Client: What is the target, and where does the binder sit?

Consultant: It is the anaerobic ribonucleoside-triphosphate reductase-activating protein from Acholeplasmataceae, possibly just one domain of it. The site spans an N-terminal strand and neighbouring loops, mixing hydrophobic patches, charged groups and exposed backbone.

Client: Here is the target sequence: MKIRIAGVIKESIVDGPGIRFVVFTQGCPFNCPGCHNTNTHDFLGGKLIDIKTIIEDIKRQKMLRGLTISGGEPLMQTEACLEIVKGVKPFLTDIIVYTGFTWEEICNQLPTNPQLTELLHQIDYLIEGRYLETERDLSLKYRGSRNQRIIDVAKTLEIGKIFIKDFD

And here is the starting 88-residue minibinder: MEDKYDELLEEYAGSEEVQEAAADLYRSVAKEKGYSVGRNDKFKILEPPDEFKEKMREKVEKIEDPKKQLLAGIGLKLIERNNFKFYY

Predicted starting complex, target first:
Amino acid sequence: MKIRIAGVIKESIVDGPGIRFVVFTQGCPFNCPGCHNTNTHDFLGGKLIDIKTIIEDIKRQKMLRGLTISGGEPLMQTEACLEIVKGVKPFLTDIIVYTGFTWEEICNQLPTNPQLTELLHQIDYLIEGRYLETERDLSLKYRGSRNQRIIDVAKTLEIGKIFIKDFD
Amino acid sequence: MEDKYDELLEEYAGSEEVQEAAADLYRSVAKEKGYSVGRNDKFKILEPPDEFKEKMREKVEKIEDPKKQLLAGIGLKLIERNNFKFYY
């Protein structure tokens, strides 16, 4: 199985807590004003990589706390993201996914998307929502605008209402 | 100064205090340049110009608390190792 990516960072300290391996997926259907990742928008850009290569690279890193999946829009490649997560989850403390979709938009998809449902059960935090220039706040950790939320996925699914994770 | 931090990196890179100092240093310079650290602004900083790197070093040198300066100095070496984009 292959995933289209813009690139990876093997040891990031700014894409979630601790040292994280970061996958930047290629392809994004959103055209957010002020987005500076426009090189990740083209669905024919980037490079096709076997997910096994990514999984083995993650396993080789000695100091990782977690995996962050970001880039364009990871949920346009949900199956590949899910298989990467399943391959590395036992070796990591936590898994974070960025998405331009809102939690509400994702929930509307769950009845017809079992891979997305499973992905949500495998990850710890979802950083969701489109970047909005009018809500820009440079003081935020791990997000660029106030409308975006860091969701504790397990607690949210358990209780049936959104639980916000605070990393400050 | 730089040799001291290089020697300490191998011992302290796993330290939560070092990692947080590194993240704070990176975010501080990004904020001064008007970037959010996250999905939308991250690629601007992944290949930063020499000016970004020099501003990080300047901030470390200006820290008055010796313990905080040491943590940020080691943190700077951690950043220099890890915060550039890799392609397959």

Consultant: All structures and effects on binding here are computed, not measured. Each design makes substitutions in the incumbent, the best binder so far, and is compared with it.

Client: What about K44R with K85D? In helix 3, K44 rests on target H36, while loop residue K85 grazes target V8 and I9.

Consultant: Predicted binding is essentially unchanged, so the incumbent stays. R44 finds no steady partner, and D85 only brushes target V8 and K10. Neither lysine seems essential.

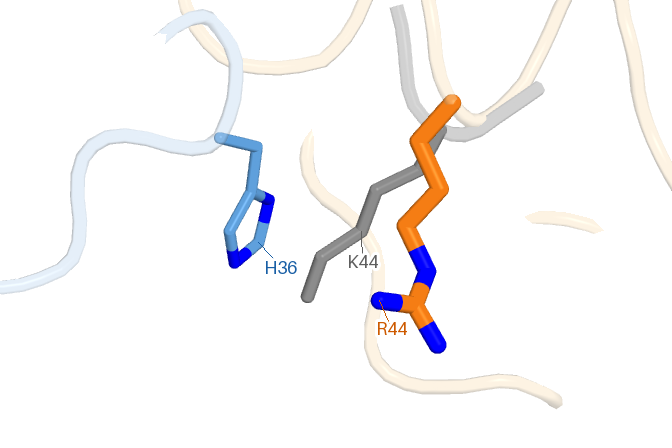
K44R beside target H36, with the old side chain gray, the new one orange and target residues blue. Each close-up shows one of several predicted models, with close polar atoms joined by dashes; the discussion ignores those that don't recur across predictions.

Client: And F43K with Y88R? F43, in helix 3, packs against target F24, N37 and T40. Terminal Y88 lies on target I5, V8 and T53 and hydrogen-bonds to K47 and D57.

Consultant: The pair is predicted to diminish binding and is dropped. No reliable pose emerges. Charges probably suit these partly hydrophobic surfaces poorly, but either substitution could be responsible.

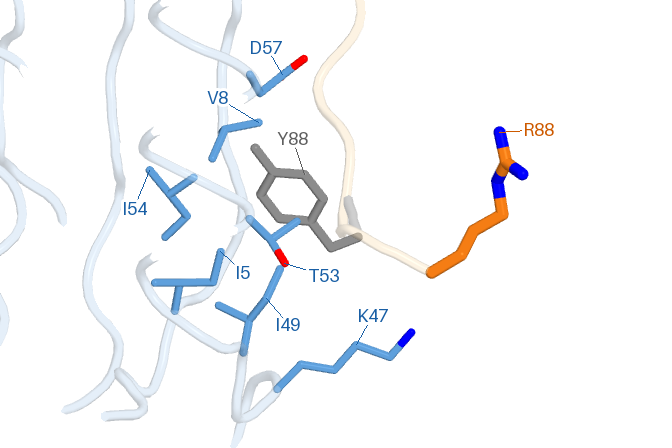
Y88R among target I5, V8, K47, I49, T53, I54 and D57.

Client: K42R? This helix 3 lysine salt-bridges target D15, hydrogen-bonds to S12 and touches F24.

Consultant: Arginine is predicted to boost binding, giving a new incumbent. It keeps the salt bridge and F24 contact and now also packs against D15, while binder D41 meets target H36. The broad guanidinium group may fit this spot better than an amine.

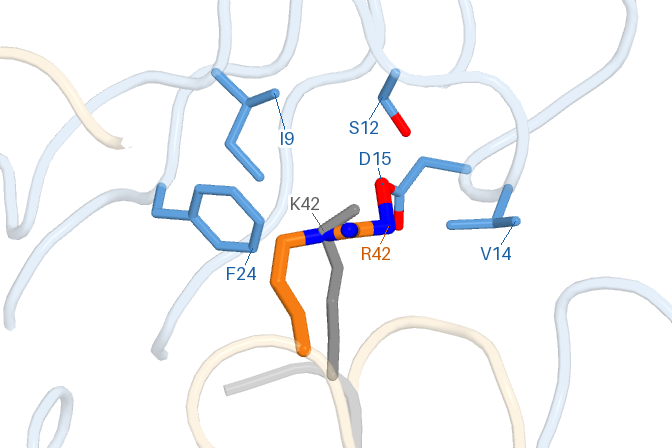
K42R near target S12, D15 and F24.

Client: Y35F with V37T, both in the loop after helix 2? Y35 skims target R136 and L138, and V37 sits against target V14.

Consultant: Together they are predicted to boost binding, and both carry forward. F35 remains peripheral and T37 still touches target V14, so the contacts do not explain the gain.

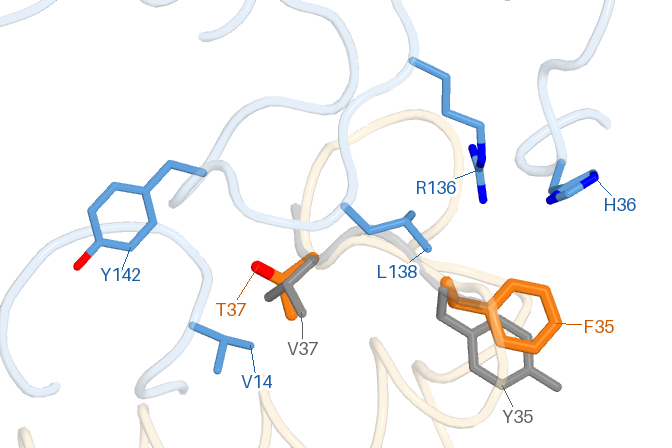
V37T and Y35F with target V14, H36, R136, L138 and Y142.

Client: R39N, in the same loop? R39 salt-bridges target E73, hydrogen-bonds to N37 and the G72 backbone, and packs on Y98 and T99.

Consultant: The prediction hardly moves, and R39 stays. Asparagine retains the backbone bond to target N37 and the Y98 contact, but loses the salt bridge. Binder T37 gains a bond to the target L140 backbone, which may compensate.

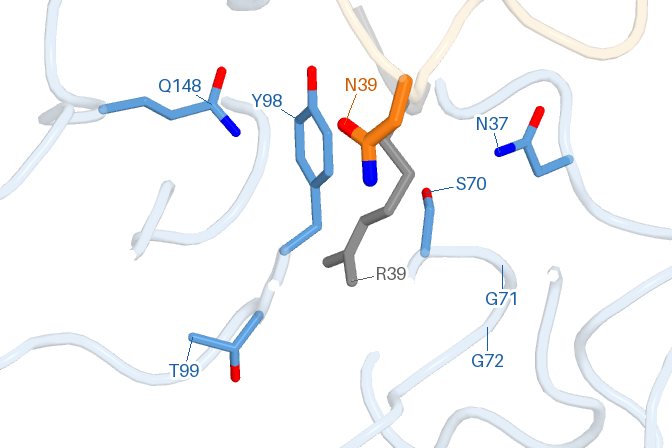
R39N near target N37, G72, Y98 and T99.

Client: R27Y with Y88V? In helix 2, R27 leans on target K141 despite their like charges. Y88 currently contacts target A6 and K47.

Consultant: This design is predicted to diminish binding and is set aside. Y27 packs against target V14 and K141, whereas V88 scarcely reaches I5 and K47. Losing the large terminal ring is a plausible cause, though it is not isolated.

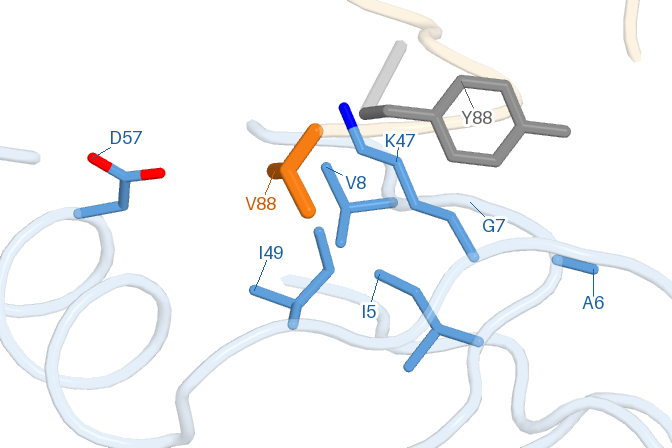
Y88V near target I5, A6, V8 and K47.

Client: Q19G? This helix 2 glutamine lies against target I19.

Consultant: It is predicted to diminish binding sharply, so Q19 stays. Glycine makes only glancing contact with target G18 and I19, and binder R39 loses hydrogen bonds to target N37 and G72. Glycine probably both removes packing and loosens the helix.

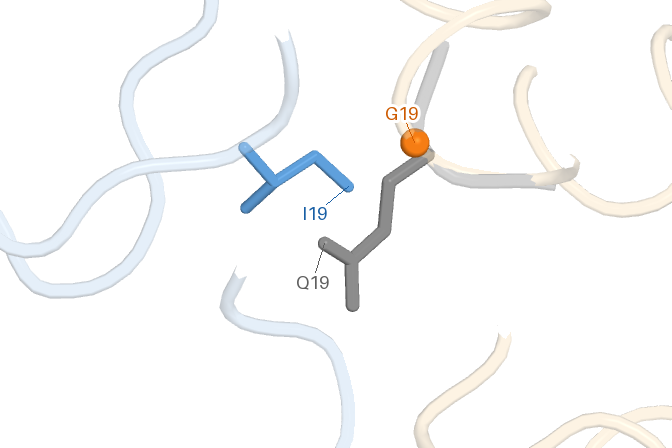
Q19G beside target I19, with the old binder laid onto the new pose.

Client: Y26A, further along that helix? Y26 covers target V14.

Consultant: Alanine is also predicted to diminish binding greatly, and Y26 is kept. The complex has no dependable pose. A methyl group presumably cannot replace the ring's cover over that hydrophobic residue.

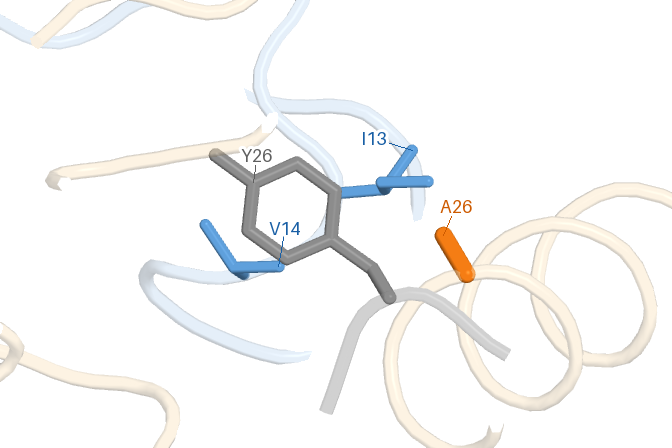
Y26A near target I13 and V14.

Client: A13I with N83Q, both in loops? A13 touches target M63, and N83 packs against target E11 with a backbone-to-backbone hydrogen bond.

Consultant: The combination is predicted to diminish binding severely and is discarded. With no trustworthy pose, this design alone cannot show which larger side chain is the problem.

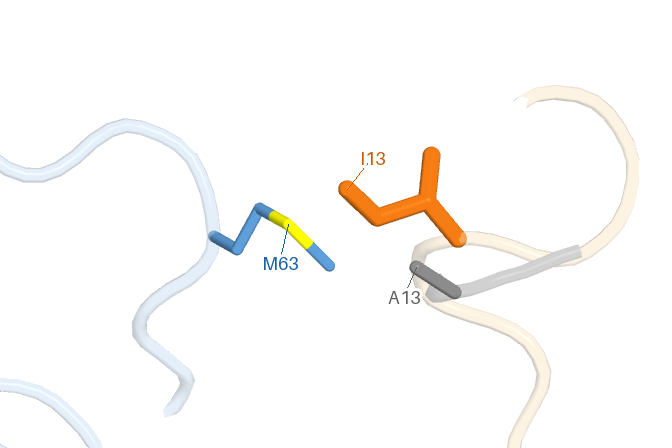
A13I beside target M63, with the variant laid onto the earlier design's pose.

Client: E20K with I79V? E20, in helix 2, has no steady partner in the incumbent, and I79, in helix 5, contacts target I13.

Consultant: Binding is predicted to stay about level, and the incumbent holds. K20 is likewise unengaged, and V79 still reaches target I13, which may be why both are tolerated.

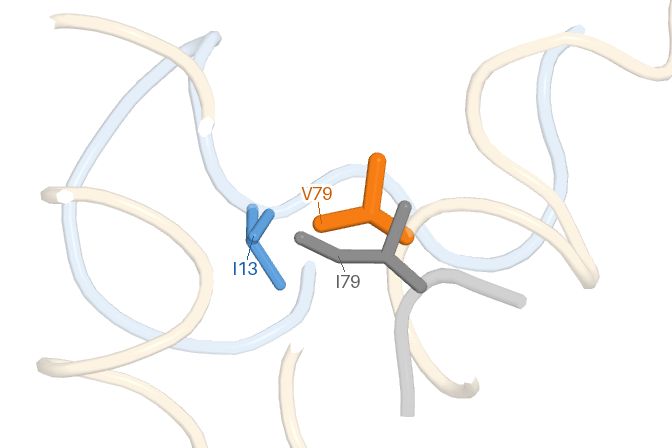
I79V against target I13.

Client: F35E with N40Y? F35 lightly touches target H36, R136 and L138. Loop residue N40 nestles against target C35 and Y131, making backbone bonds with H36 and N37.

Consultant: These are predicted to diminish binding heavily, so neither is kept. The placement becomes uncertain. Tyrosine might crowd a snug loop, but the new charge at 35 could also matter.

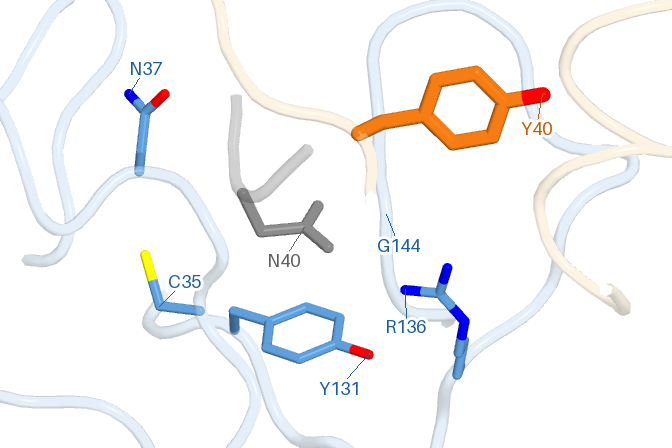
N40Y near target C35, N37 and Y131, with the variant laid onto the earlier design's pose.

Client: A22M with R39K? A22, in helix 2, just reaches target I13, and R39 has its contacts around target E73 and Y98.

Consultant: The pair is predicted to diminish binding by a wide margin and is dropped. No convincing pose is found. Since asparagine is tolerated at 39, crowding by methionine is a reasonable suspect, though lysine is not cleared.

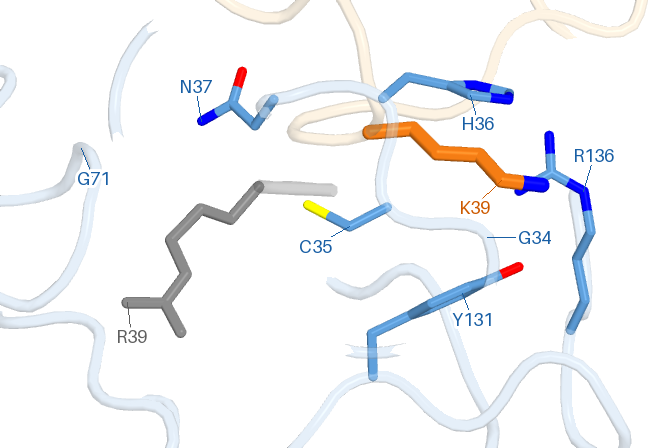
R39K near target H36, N37 and G71, with the variant laid onto the earlier design's pose.

Client: A13I with F86L? A13 touches target M63, and F86, in the C-terminal loop, spreads over target A6, G7, V8 and F24.

Consultant: This pairing is predicted to boost binding and becomes the incumbent. I13 reaches target I19 as well as M63, and L86 keeps G7, V8 and F24. Binder T37 also bonds to the backbone of target L140 and Y142. Extra hydrophobic packing may help, although credit cannot be divided. That A13I is accommodated here casts suspicion on N83Q in the earlier pairing.

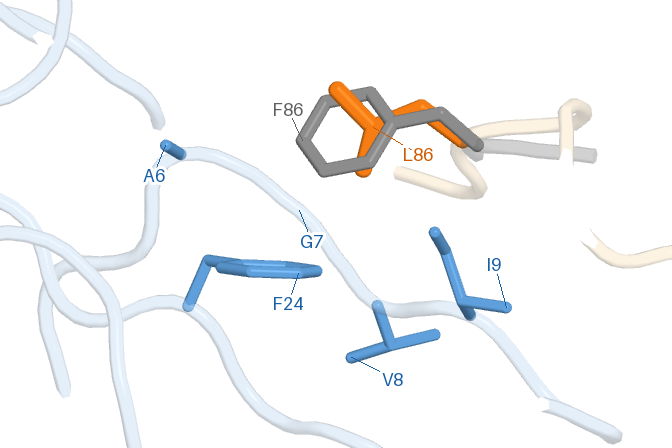
F86L over target A6, G7, V8, I9 and F24.

Client: N82S with Y87E, also in the C-terminal loop? N82 hydrogen-bonds to target E11. Y87 packs on target V8 and K10 and pairs with the V8 backbone.

Consultant: They too are predicted to boost binding, and both are adopted. S82 bonds to the backbone of target E11, while E87 keeps the V8 pairing and adds a salt bridge to K10. Either new interaction could contribute.

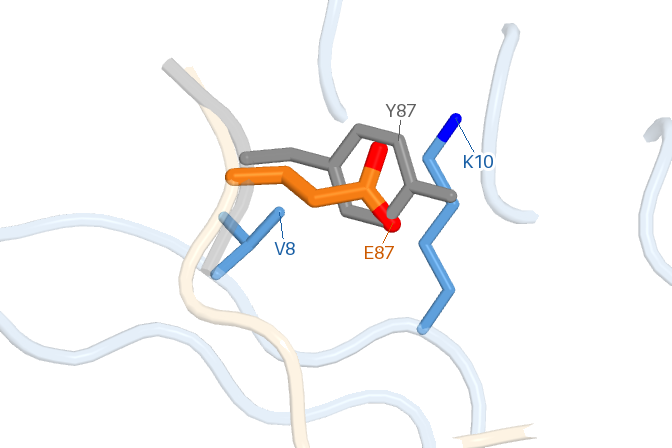
Y87E with target V8 and K10.

Client: L46I with P48K? L46, in helix 3, packs against target I9, and loop residue P48 has no lasting target contact.

Consultant: The two are predicted to boost binding and join the incumbent. Yet I46 only skims target I9, and K48 has no steady partner. The effect may be indirect: binder T37 regains bonds to the backbone of target L140 and Y142, lost in the previous design, and binder G38 pairs with target R143.

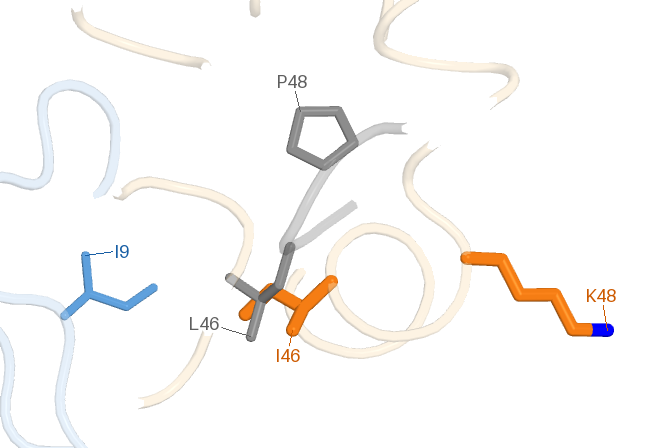
L46I and P48K, with target I9.

Client: S82N? The serine hydrogen-bonds to the backbone of target E11.

Consultant: Restoring asparagine is predicted to diminish binding, so serine stays. N82 still bonds to and packs against target E11, but the bond to its backbone is gone. Serine's short hydroxyl seems better placed, suggesting that it contributed to the earlier gain.

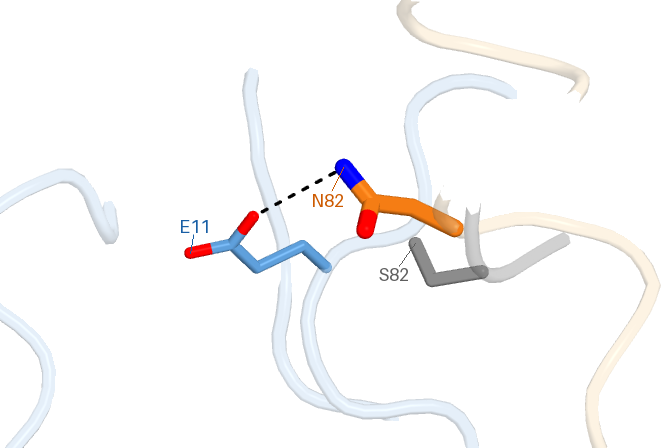
S82N beside target E11.

Client: K4Y with N40E? K4, in helix 1, makes no steady target contact. N40 packs on target C35 and Y131 and pairs with the H36 backbone.

Consultant: There is little predicted difference, and the incumbent remains. Y4 is also unengaged, while E40 preserves those contacts and adds a backbone bond with target N37. Position 40 seems to rely on its backbone more than on a particular polar side chain.

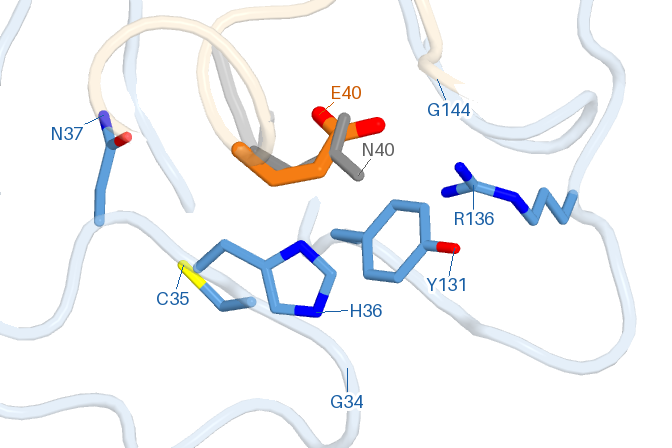
N40E near target C35, H36, N37 and Y131.

Client: Which design is best overall?

Consultant: The one that adds L46I and P48K to K42R, Y35F, V37T, A13I, F86L, N82S and Y87E. Its modelled interface is confident, and it is predicted to bind far better than the start.

Its sequence is: MEDKYDELLEEYIGSEEVQEAAADLYRSVAKEKGFSTGRNDRFKIIEKPDEFKEKMREKVEKIEDPKKQLLAGIGLKLIERSNFKLEY

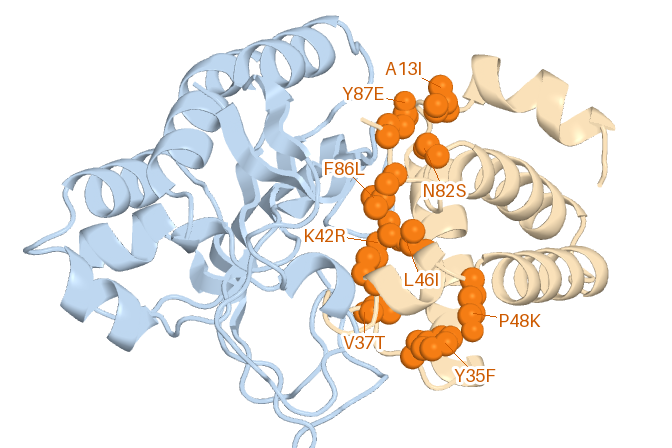
The final complex, with the target pale blue, the binder pale orange and side chains that differ from the start as orange spheres.

Client: So what does this target want from a binder?

Consultant: The predictions favor covering its hydrophobic patches. Binder Q19 against target I19 and Y26 against target V14 have the clearest support, since stripping either side chain is very costly. Evidence from paired substitutions also favors aromatics at 43 and 88 and branched hydrophobic residues at 13 and 86.

Among polar contacts, they favor arginine at 42 for target D15, serine at 82 for the target E11 backbone and, less certainly, glutamate at 87 for target K10. Binder residues 37 to 40 supply hydrogen bonds, largely to target backbone, and the salt bridge from 39 appears dispensable.

They argue against glycine at 19 and alanine at 26. More tentatively, avoid charges at 43 and 88, a small residue at 88, bulky ones at 22 and 40, and a longer side chain at 83.